# Designing a nanobody for a cysteine-rich Kushneria protein

A tryptophan, with its broad aromatic ring, sits on a strand of our target, the cysteine-rich CPXCG protein from Kushneria. This run mutated a nanobody facing it, comparing each design with the best so far, the baseline. All structures and binding effects are computed and would need testing at the bench.

Target: MYDQRLMSWQDHCPYCDAMNDIDIDTSQGTHTTWVDCQWCCAPIVVTVTISPFDDTLESVTLGRDDDA

Starting nanobody: EVQLVESGGGLVQAGESLRLSCAASGSISNAYLVGWYRQPPGKQREGVAAILSSGRLLYAESVKGRFAISKANAKNTVYLQMNSLRPEDTAVYYCKVYRDGAQYWGQGTQVTVSS

Folding the sequences together gives this model.
């Protein structure tokens, strides 16, 4: 049975700087997804990094589409 | 202002495919996002697939490998090819365009997947 684990994360929208609450699925390993900003509705690219050693959350990065 | 009309929804059996279309009343070639979202029964609307202005494609992890988003700029149309459908894919599917600092939504099309 698949067991989804969601973790709350807060960070600023890279477009409008408004604080966003997002749910991070730590059960999917390292992955990239997106959420819409709660204020400006722009698509925030979310990169989730999970430790392969102990499955703990290493980082969450909120970026714009055009970030290098 | 952009008006969006979804089509292609319906009732299918698990394992089957559907293709959704979203016709826009205006140009989507300069949209920062064109995408598909879904609202399962009793749940919040969630992102499914998107094309960003860079051409970058993003998918929800639950649909990766099964769904494919595309667009035809000349026809102002966004598509969602849904393969290997599962009962948990049952939802109202909405298309969205984000352009010029504003978002536009369609009215939604129902997709029901029976086991």
């Amino acid at each position: 049975m698949y067991d989804q684990r969601l973790m709350s994360w807060q960070d600023h929208c890279p477009y409008c700087d408004a604080m966003n609450d997002i749910d991070i699925d730590t059960s999917q390993g390292t992955h990239t997804t997106w959420v819409d900003c709660q204020w400006c509705c722009a698509p925030i690219v979310v990169t989730v990094t999970i430790s392969p050693f102990d499955d703990t959350l290493e980082s969450v990065t909120l970026g714009r589409d055009d970030d290098a | 202002e952009v008006q969006l009309v979804e089509s292609g929804g319906g009732l299918v059996q698990a394992g089957e495919s559907l293709r959704l279309s979203c016709a826009a009343s205006g140009s989507i070639s300069n949209a920062y996002l064109v995408g598909w979202y879904r609202q399962p029964p009793g749940k919040q609307r969630e992102g499914v697939a998107a094309i960003l202005s860079s051409g970058r494609l993003l998918y929800a992890e639950s649909v990766k490998g099964r769904f494919a988003i595309s667009k035809a700029n000349a026809k102002n149309t966004v598509y969602l090819q849904m393969n290997s459908l599962r009962p948990e894919d049952t939802a109202v599917y909405y298309c969205k365009v984000y352009r010029d600092g504003a978002q536009y939504w369609g009215q939604g099309t129902q997709v029901t997947v029976s086991s």

Numbering is sequential along each chain, with no antibody scheme. Mutated residues are always the nanobody's, and the partners they touch are the target's.

## 1. Y32R+Y59G

In CDR1, Y32 hydrogen-bonded to Y15 and rested against P43 and D65, while Y59 in CDR2 grazed T32, T33 and W34. The predicted verdict was improvement, making this the baseline. R32 formed a salt bridge with D65, perhaps outweighing its proximity to the positive R64. G59 only brushed W34.

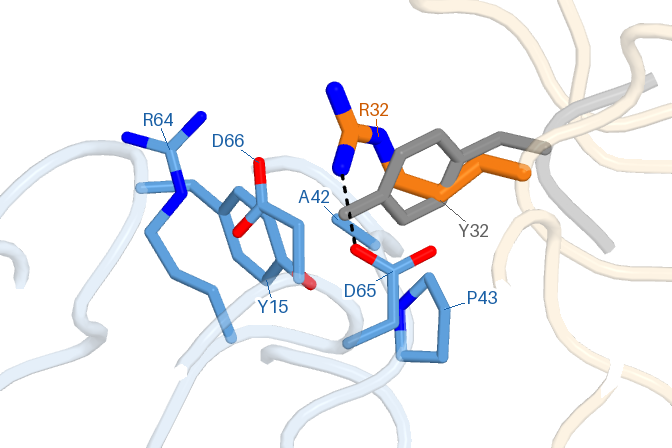
Y32R near Y15, P43, R64 and D65, with the old side chain gray, the new one orange and target residues blue. In every panel, a dashed line is a polar contact in that particular model; the description keeps to bonds found in a majority of the models.

## 2. R56N+Q103S

R56 in CDR2 skimmed T32 and V45, and Q103 in CDR3 leaned on C41. The modelled complex seemed far more loosely bound. No reliable pose emerged, leaving the cause unclear.

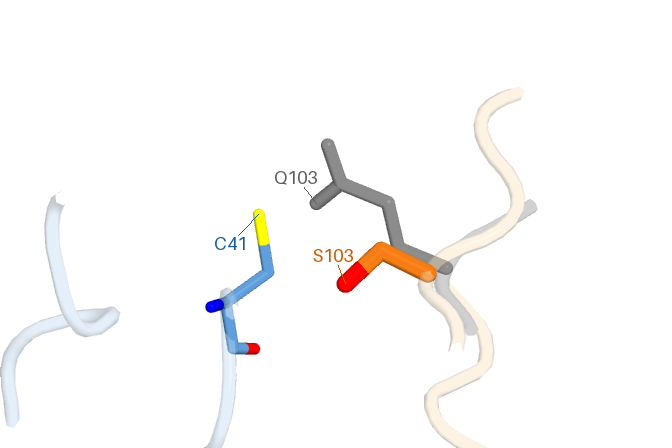
Q103S beside the target's C41.

## 3. R32E+L58T

R32 paired with D65, and L58 in CDR2 lay across T32 and W34. This mutant was predicted to bind much less avidly. E32 kept only P43, and T58 only W34. Losing the salt bridge and shrinking a hydrophobic side chain may both have mattered.

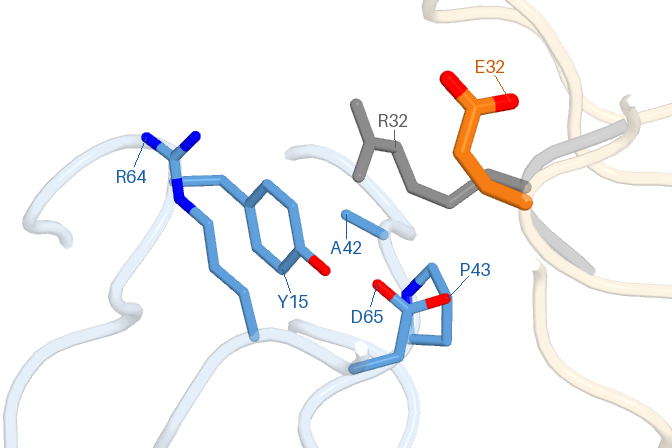
R32E among Y15, P43, R64 and D65.

## 4. L33V+R56Q

L33 in CDR1 touched both W34 and P43, while R56 sat at the interface's edge. By the model's reckoning, this was a far weaker binder. Its placement was uncertain, but valine may be too short to span leucine's partners.

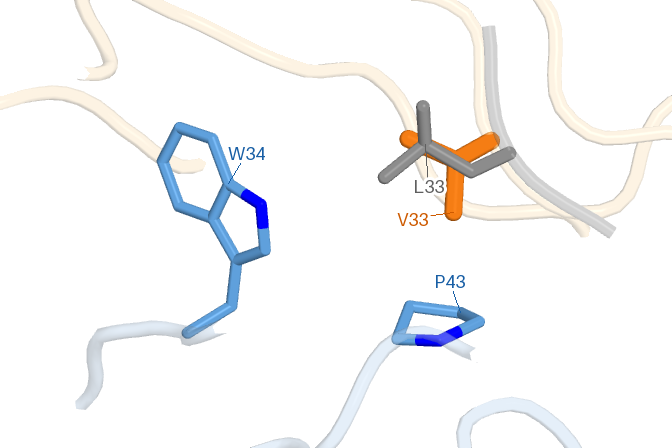
L33V near the target's W34 and P43.

## 5. R32Y+L52I+G59S

R32 held D65, L52 in CDR2 nestled against P43 and D65, and G59 brushed W34. The computed verdict was impairment. Y32 regained its hydrogen bond to Y15, I52 kept leucine's partners, and S59 added little. The likely costs were the missing salt bridge and the nanobody's L33 slipping off W34.

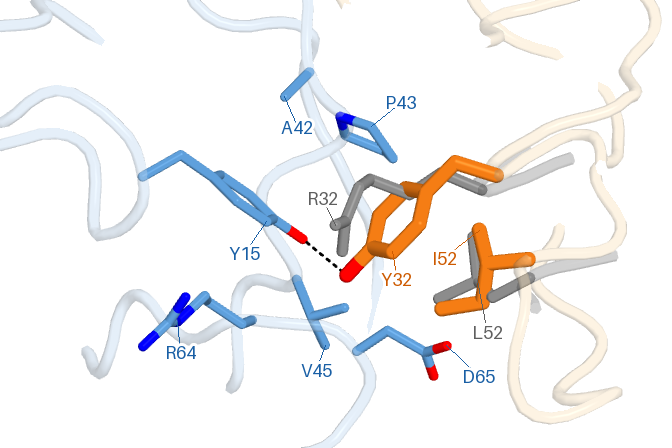
R32Y and L52I with Y15, P43, R64 and D65.

## 6. R32L+L52R+R56F

R32 and L52 both met P43 and D65, while R56 was peripheral. The predicted complex seemed much looser. There was no trustworthy pose, though a charged arginine may suit the nonpolar ring of P43 poorly at position 52.

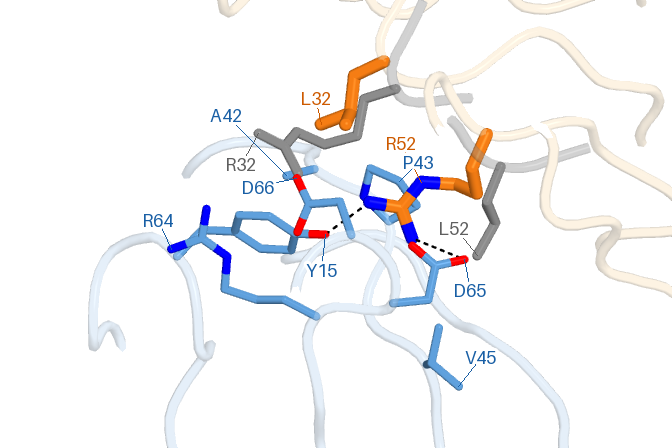
R32L and L52R around Y15, P43 and D65.

## 7. S54Y+Y98L+Q103F

S54 in CDR2 hydrogen-bonded to the backbone of D65. Y98 in CDR3 did the same with C40 and covered C41, A42 and P43, while Q103 touched C41. The mutant was expected to bind far less avidly. It could not be placed confidently; crowding at 54 or losing the ring at 98 could be responsible.

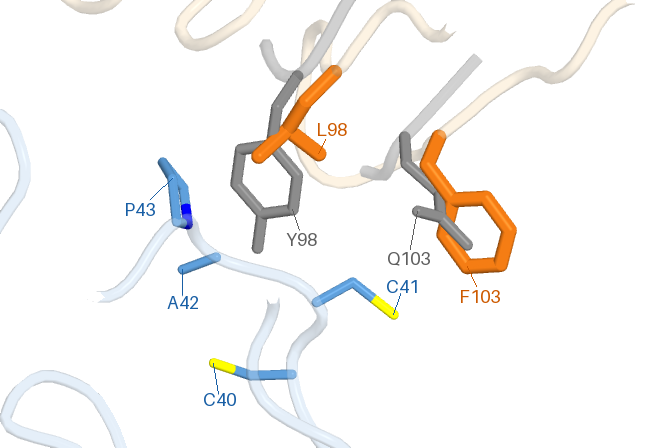
Y98L and Q103F along C40, C41, A42 and P43.

## 8. R32L+R56Y+G59R

R32 supplied the D65 salt bridge, whereas R56 and G59 hardly reached the target. The model judged this a weaker binder. L32 lay against Y15, P43 and D65 without pairing charges, and Y56 and R59 made only glancing contact. The nanobody's L33 again left W34, which may have contributed.

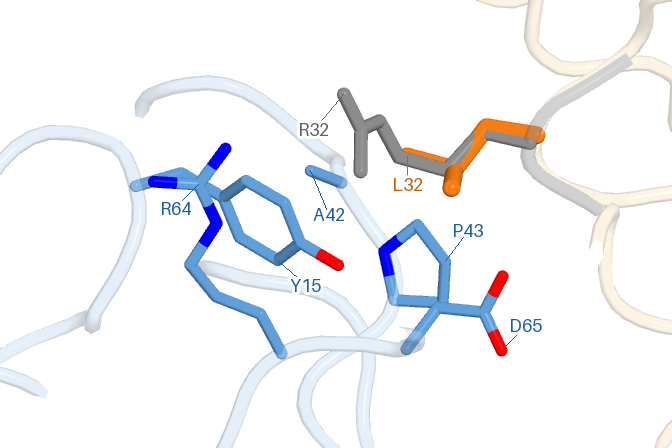
R32L facing Y15, P43, R64 and D65.

## 9. L52A+Y98E

L52 and Y98 both pressed on P43, with Y98 extending to C40. The predicted verdict was severe impairment. No dependable pose resulted, plausibly because both mutations stripped hydrophobic surface from around the proline.

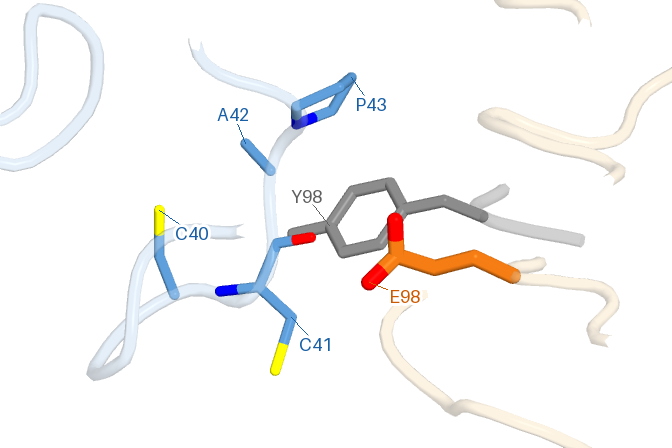
Y98E beside C40, C41, A42 and P43.

## 10. L33Y+S54T+Q103E

L33 spanned W34 and P43, S54 bonded to D65's backbone, and Q103 met C41. The computed complex seemed far more loosely bound. Its geometry was unresolved, but tyrosine may crowd position 33, and glutamate adds charge against an already acidic target.

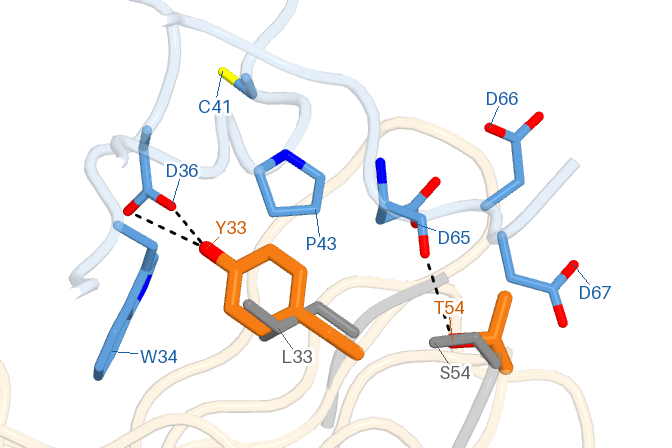
L33Y and S54T with W34, P43 and D65.

## 11. L52E+R56S+Q103M

L52 contacted P43 and D65, R56 skimmed T32 and V45, and Q103 rested on C41. Binding was predicted to be much less avid. The pose was uncertain, although E52 would put a negative charge beside D65.

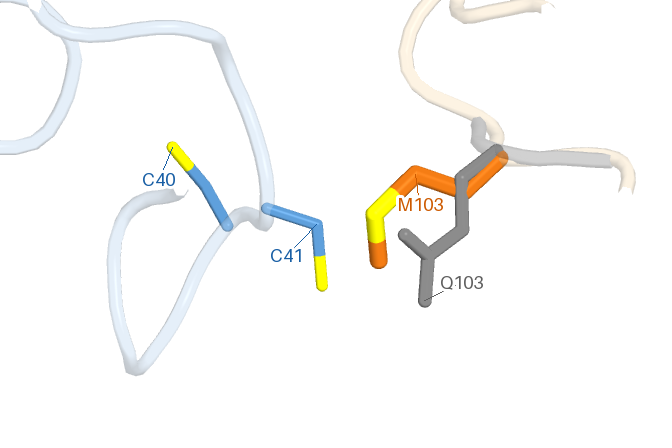
Q103M near C40 and C41, laid onto the earlier design's pose.

## 12. R32Q+A50D+K96E

R32 paired with D65, and A50 in CDR2 sat against W34. K96 in CDR3 formed a salt bridge with D36 and a hydrogen bond to C41's backbone. The model rated this a far weaker binder. No convincing pose appeared, but E96 would probably repel D36, and D50 would press a charge against tryptophan.

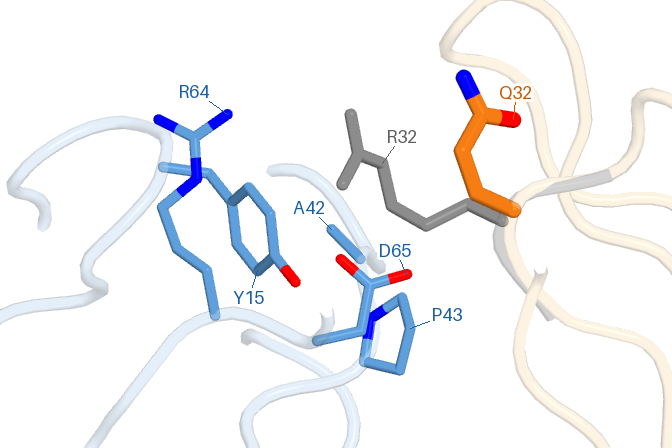
R32Q near Y15, P43 and D65, laid onto the earlier design's pose.

## 13. L52F+K96Q

L52 touched P43 and D65, while K96 held D36 and C41. The modelled verdict was impairment. F52 additionally reached W34 and V45, and the nanobody's S54 and Q103 gained contacts with D65 and D36, respectively. Q96, however, scarcely met D36, suggesting that these gains could not replace the salt bridge.

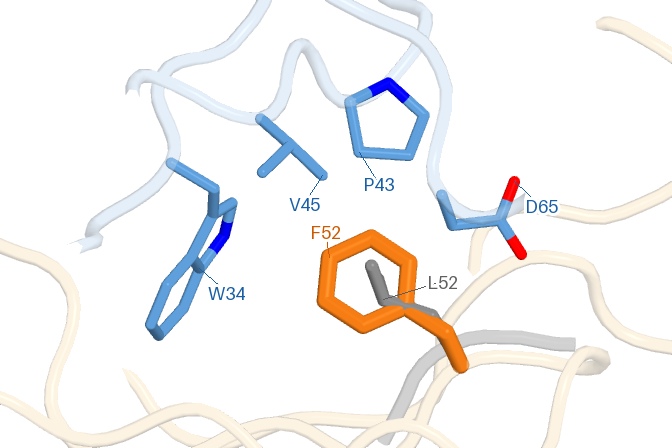
L52F among W34, P43, V45 and D65.

## 14. L33Y+L52Y

These leucines shared P43, with L33 also on W34 and L52 on D65. The predicted complex seemed much more loosely bound. It lacked a reliable pose; perhaps the space around the proline could not hold both rings.

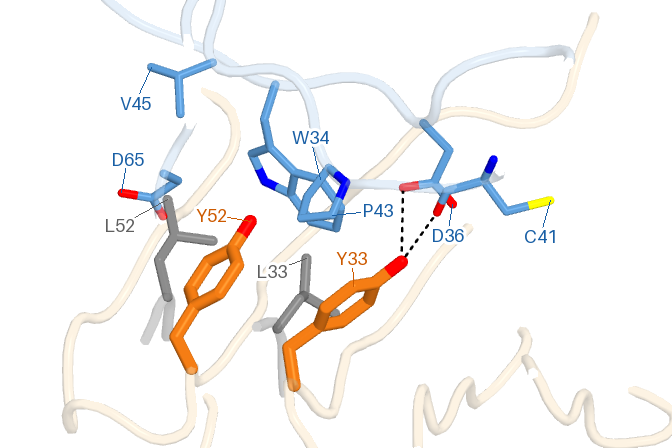
L33Y and L52Y around W34, P43 and D65.

## 15. R32L+L52Y+Q103N

R32 and L52 met P43 and D65, and Q103 touched C41. This mutant was expected to bind far less avidly. Without a settled pose, the cause stayed open, though L52Y was again a suspect.

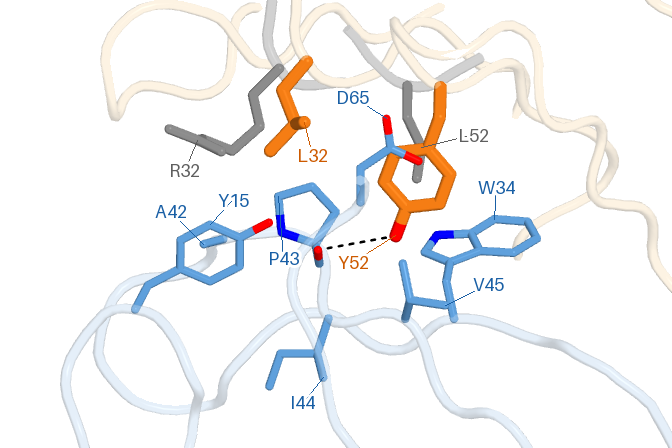
R32L and L52Y near Y15, P43 and D65.

## 16. R32D+S53R+G59Y

R32 paired with D65 close to R64, S53 in CDR2 hydrogen-bonded to D65 through backbone and side chain, and G59 brushed W34. The model reckoned this a stronger binder, and it became the baseline.

D32 merely grazed P43, and R53 kept the backbone bond to D65. Y59 formed a backbone hydrogen bond with T33, which the nanobody's L58 now also touched, while its K96 lost the bond to C41. Closer contact along the target's strand, or relief of repulsion from R64, may explain the gain. Either way, the D65 salt bridge appeared dispensable here.

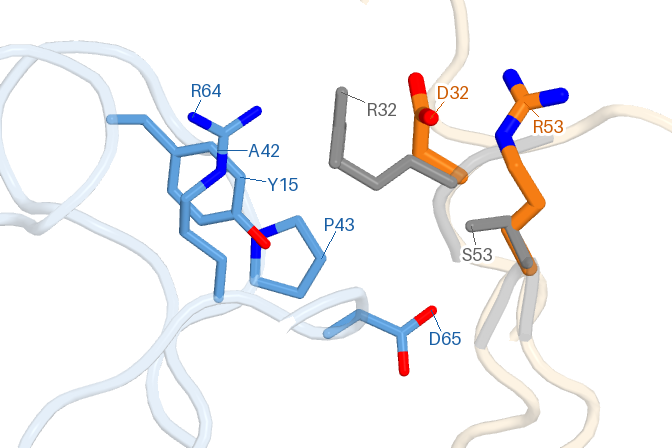
R32D and S53R with P43, R64 and D65.

## 17. L33N+R53L+Y59H

L33 spanned W34 and P43, while R53 and Y59 made backbone hydrogen bonds to D65 and T33, respectively. The computed verdict was heavy impairment. L53 kept its bond, H59 lost its own, and N33 retained only P43. A polar residue at 33 probably serves W34 poorly, though no mutation was tested alone.

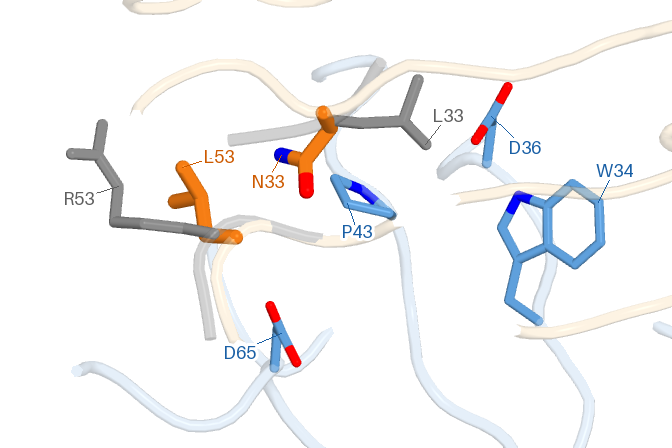
L33N and R53L near W34, P43 and D65.

## 18. N30S+Y59G+Y98F

N30 in CDR1 had no steady partner, Y59 bonded to T33, and Y98 bonded to C40 while covering C41, A42 and P43. The modelled complex seemed more tightly bound, so these mutations were kept. S30 stayed free, G59 gave up the T33 bond, and F98 kept the packing without the C40 bond. The contacts do not explain the gain, but suggest that the ring at 98 matters more than its hydroxyl.

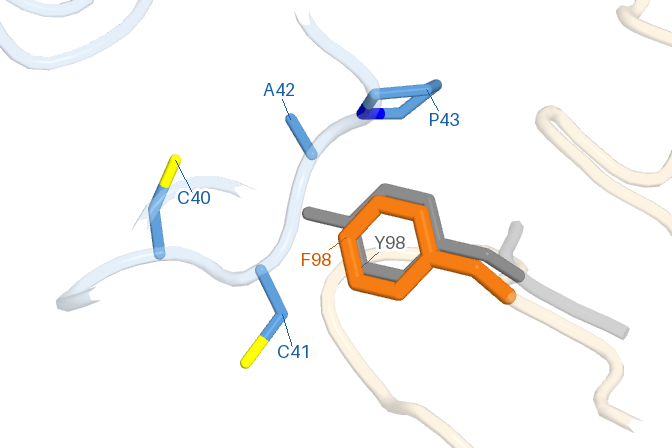
Y98F against C40, C41, A42 and P43.

## What this target wants

Design 18 was the overall best, carrying N30S+Y32D+S53R+Y59G+Y98F relative to the start. It had a confidently modelled interface and far better predicted binding than the original.

Final nanobody: EVQLVESGGGLVQAGESLRLSCAASGSISSADLVGWYRQPPGKQREGVAAILRSGRLLGAESVKGRFAISKANAKNTVYLQMNSLRPEDTAVYYCKVFRDGAQYWGQGTQVTVSS

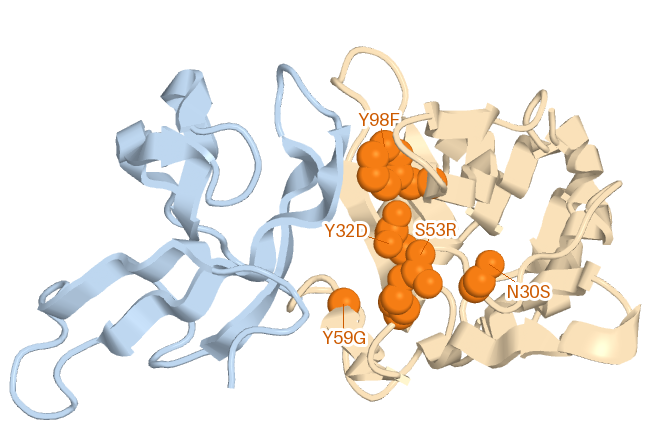
The final complex, with the target pale blue, the nanobody pale orange and side chains that differ from the start as orange spheres.

The predictions favor hydrophobic cover for the target's W34 and P43: leucines at nanobody positions 33, 52 and 58, a small alanine at 50, and an aromatic ring at 98. Polar contacts surround this core. The nanobody's K96 and framework Y37 engage D36, its R53 backbone and S54 hydrogen-bond to D65, and its Q103 rests on C41.

Nanobody positions 32 and 59 appear more flexible, since improved designs carried either charge at 32 and either glycine or tyrosine at 59. The predictions argue against removing the positive charge at 96, or putting bulky or polar residues at 33 and 52. Every design that altered 56 or 103 also fell behind. Because mutations always came in groups, these preferences remain inferences.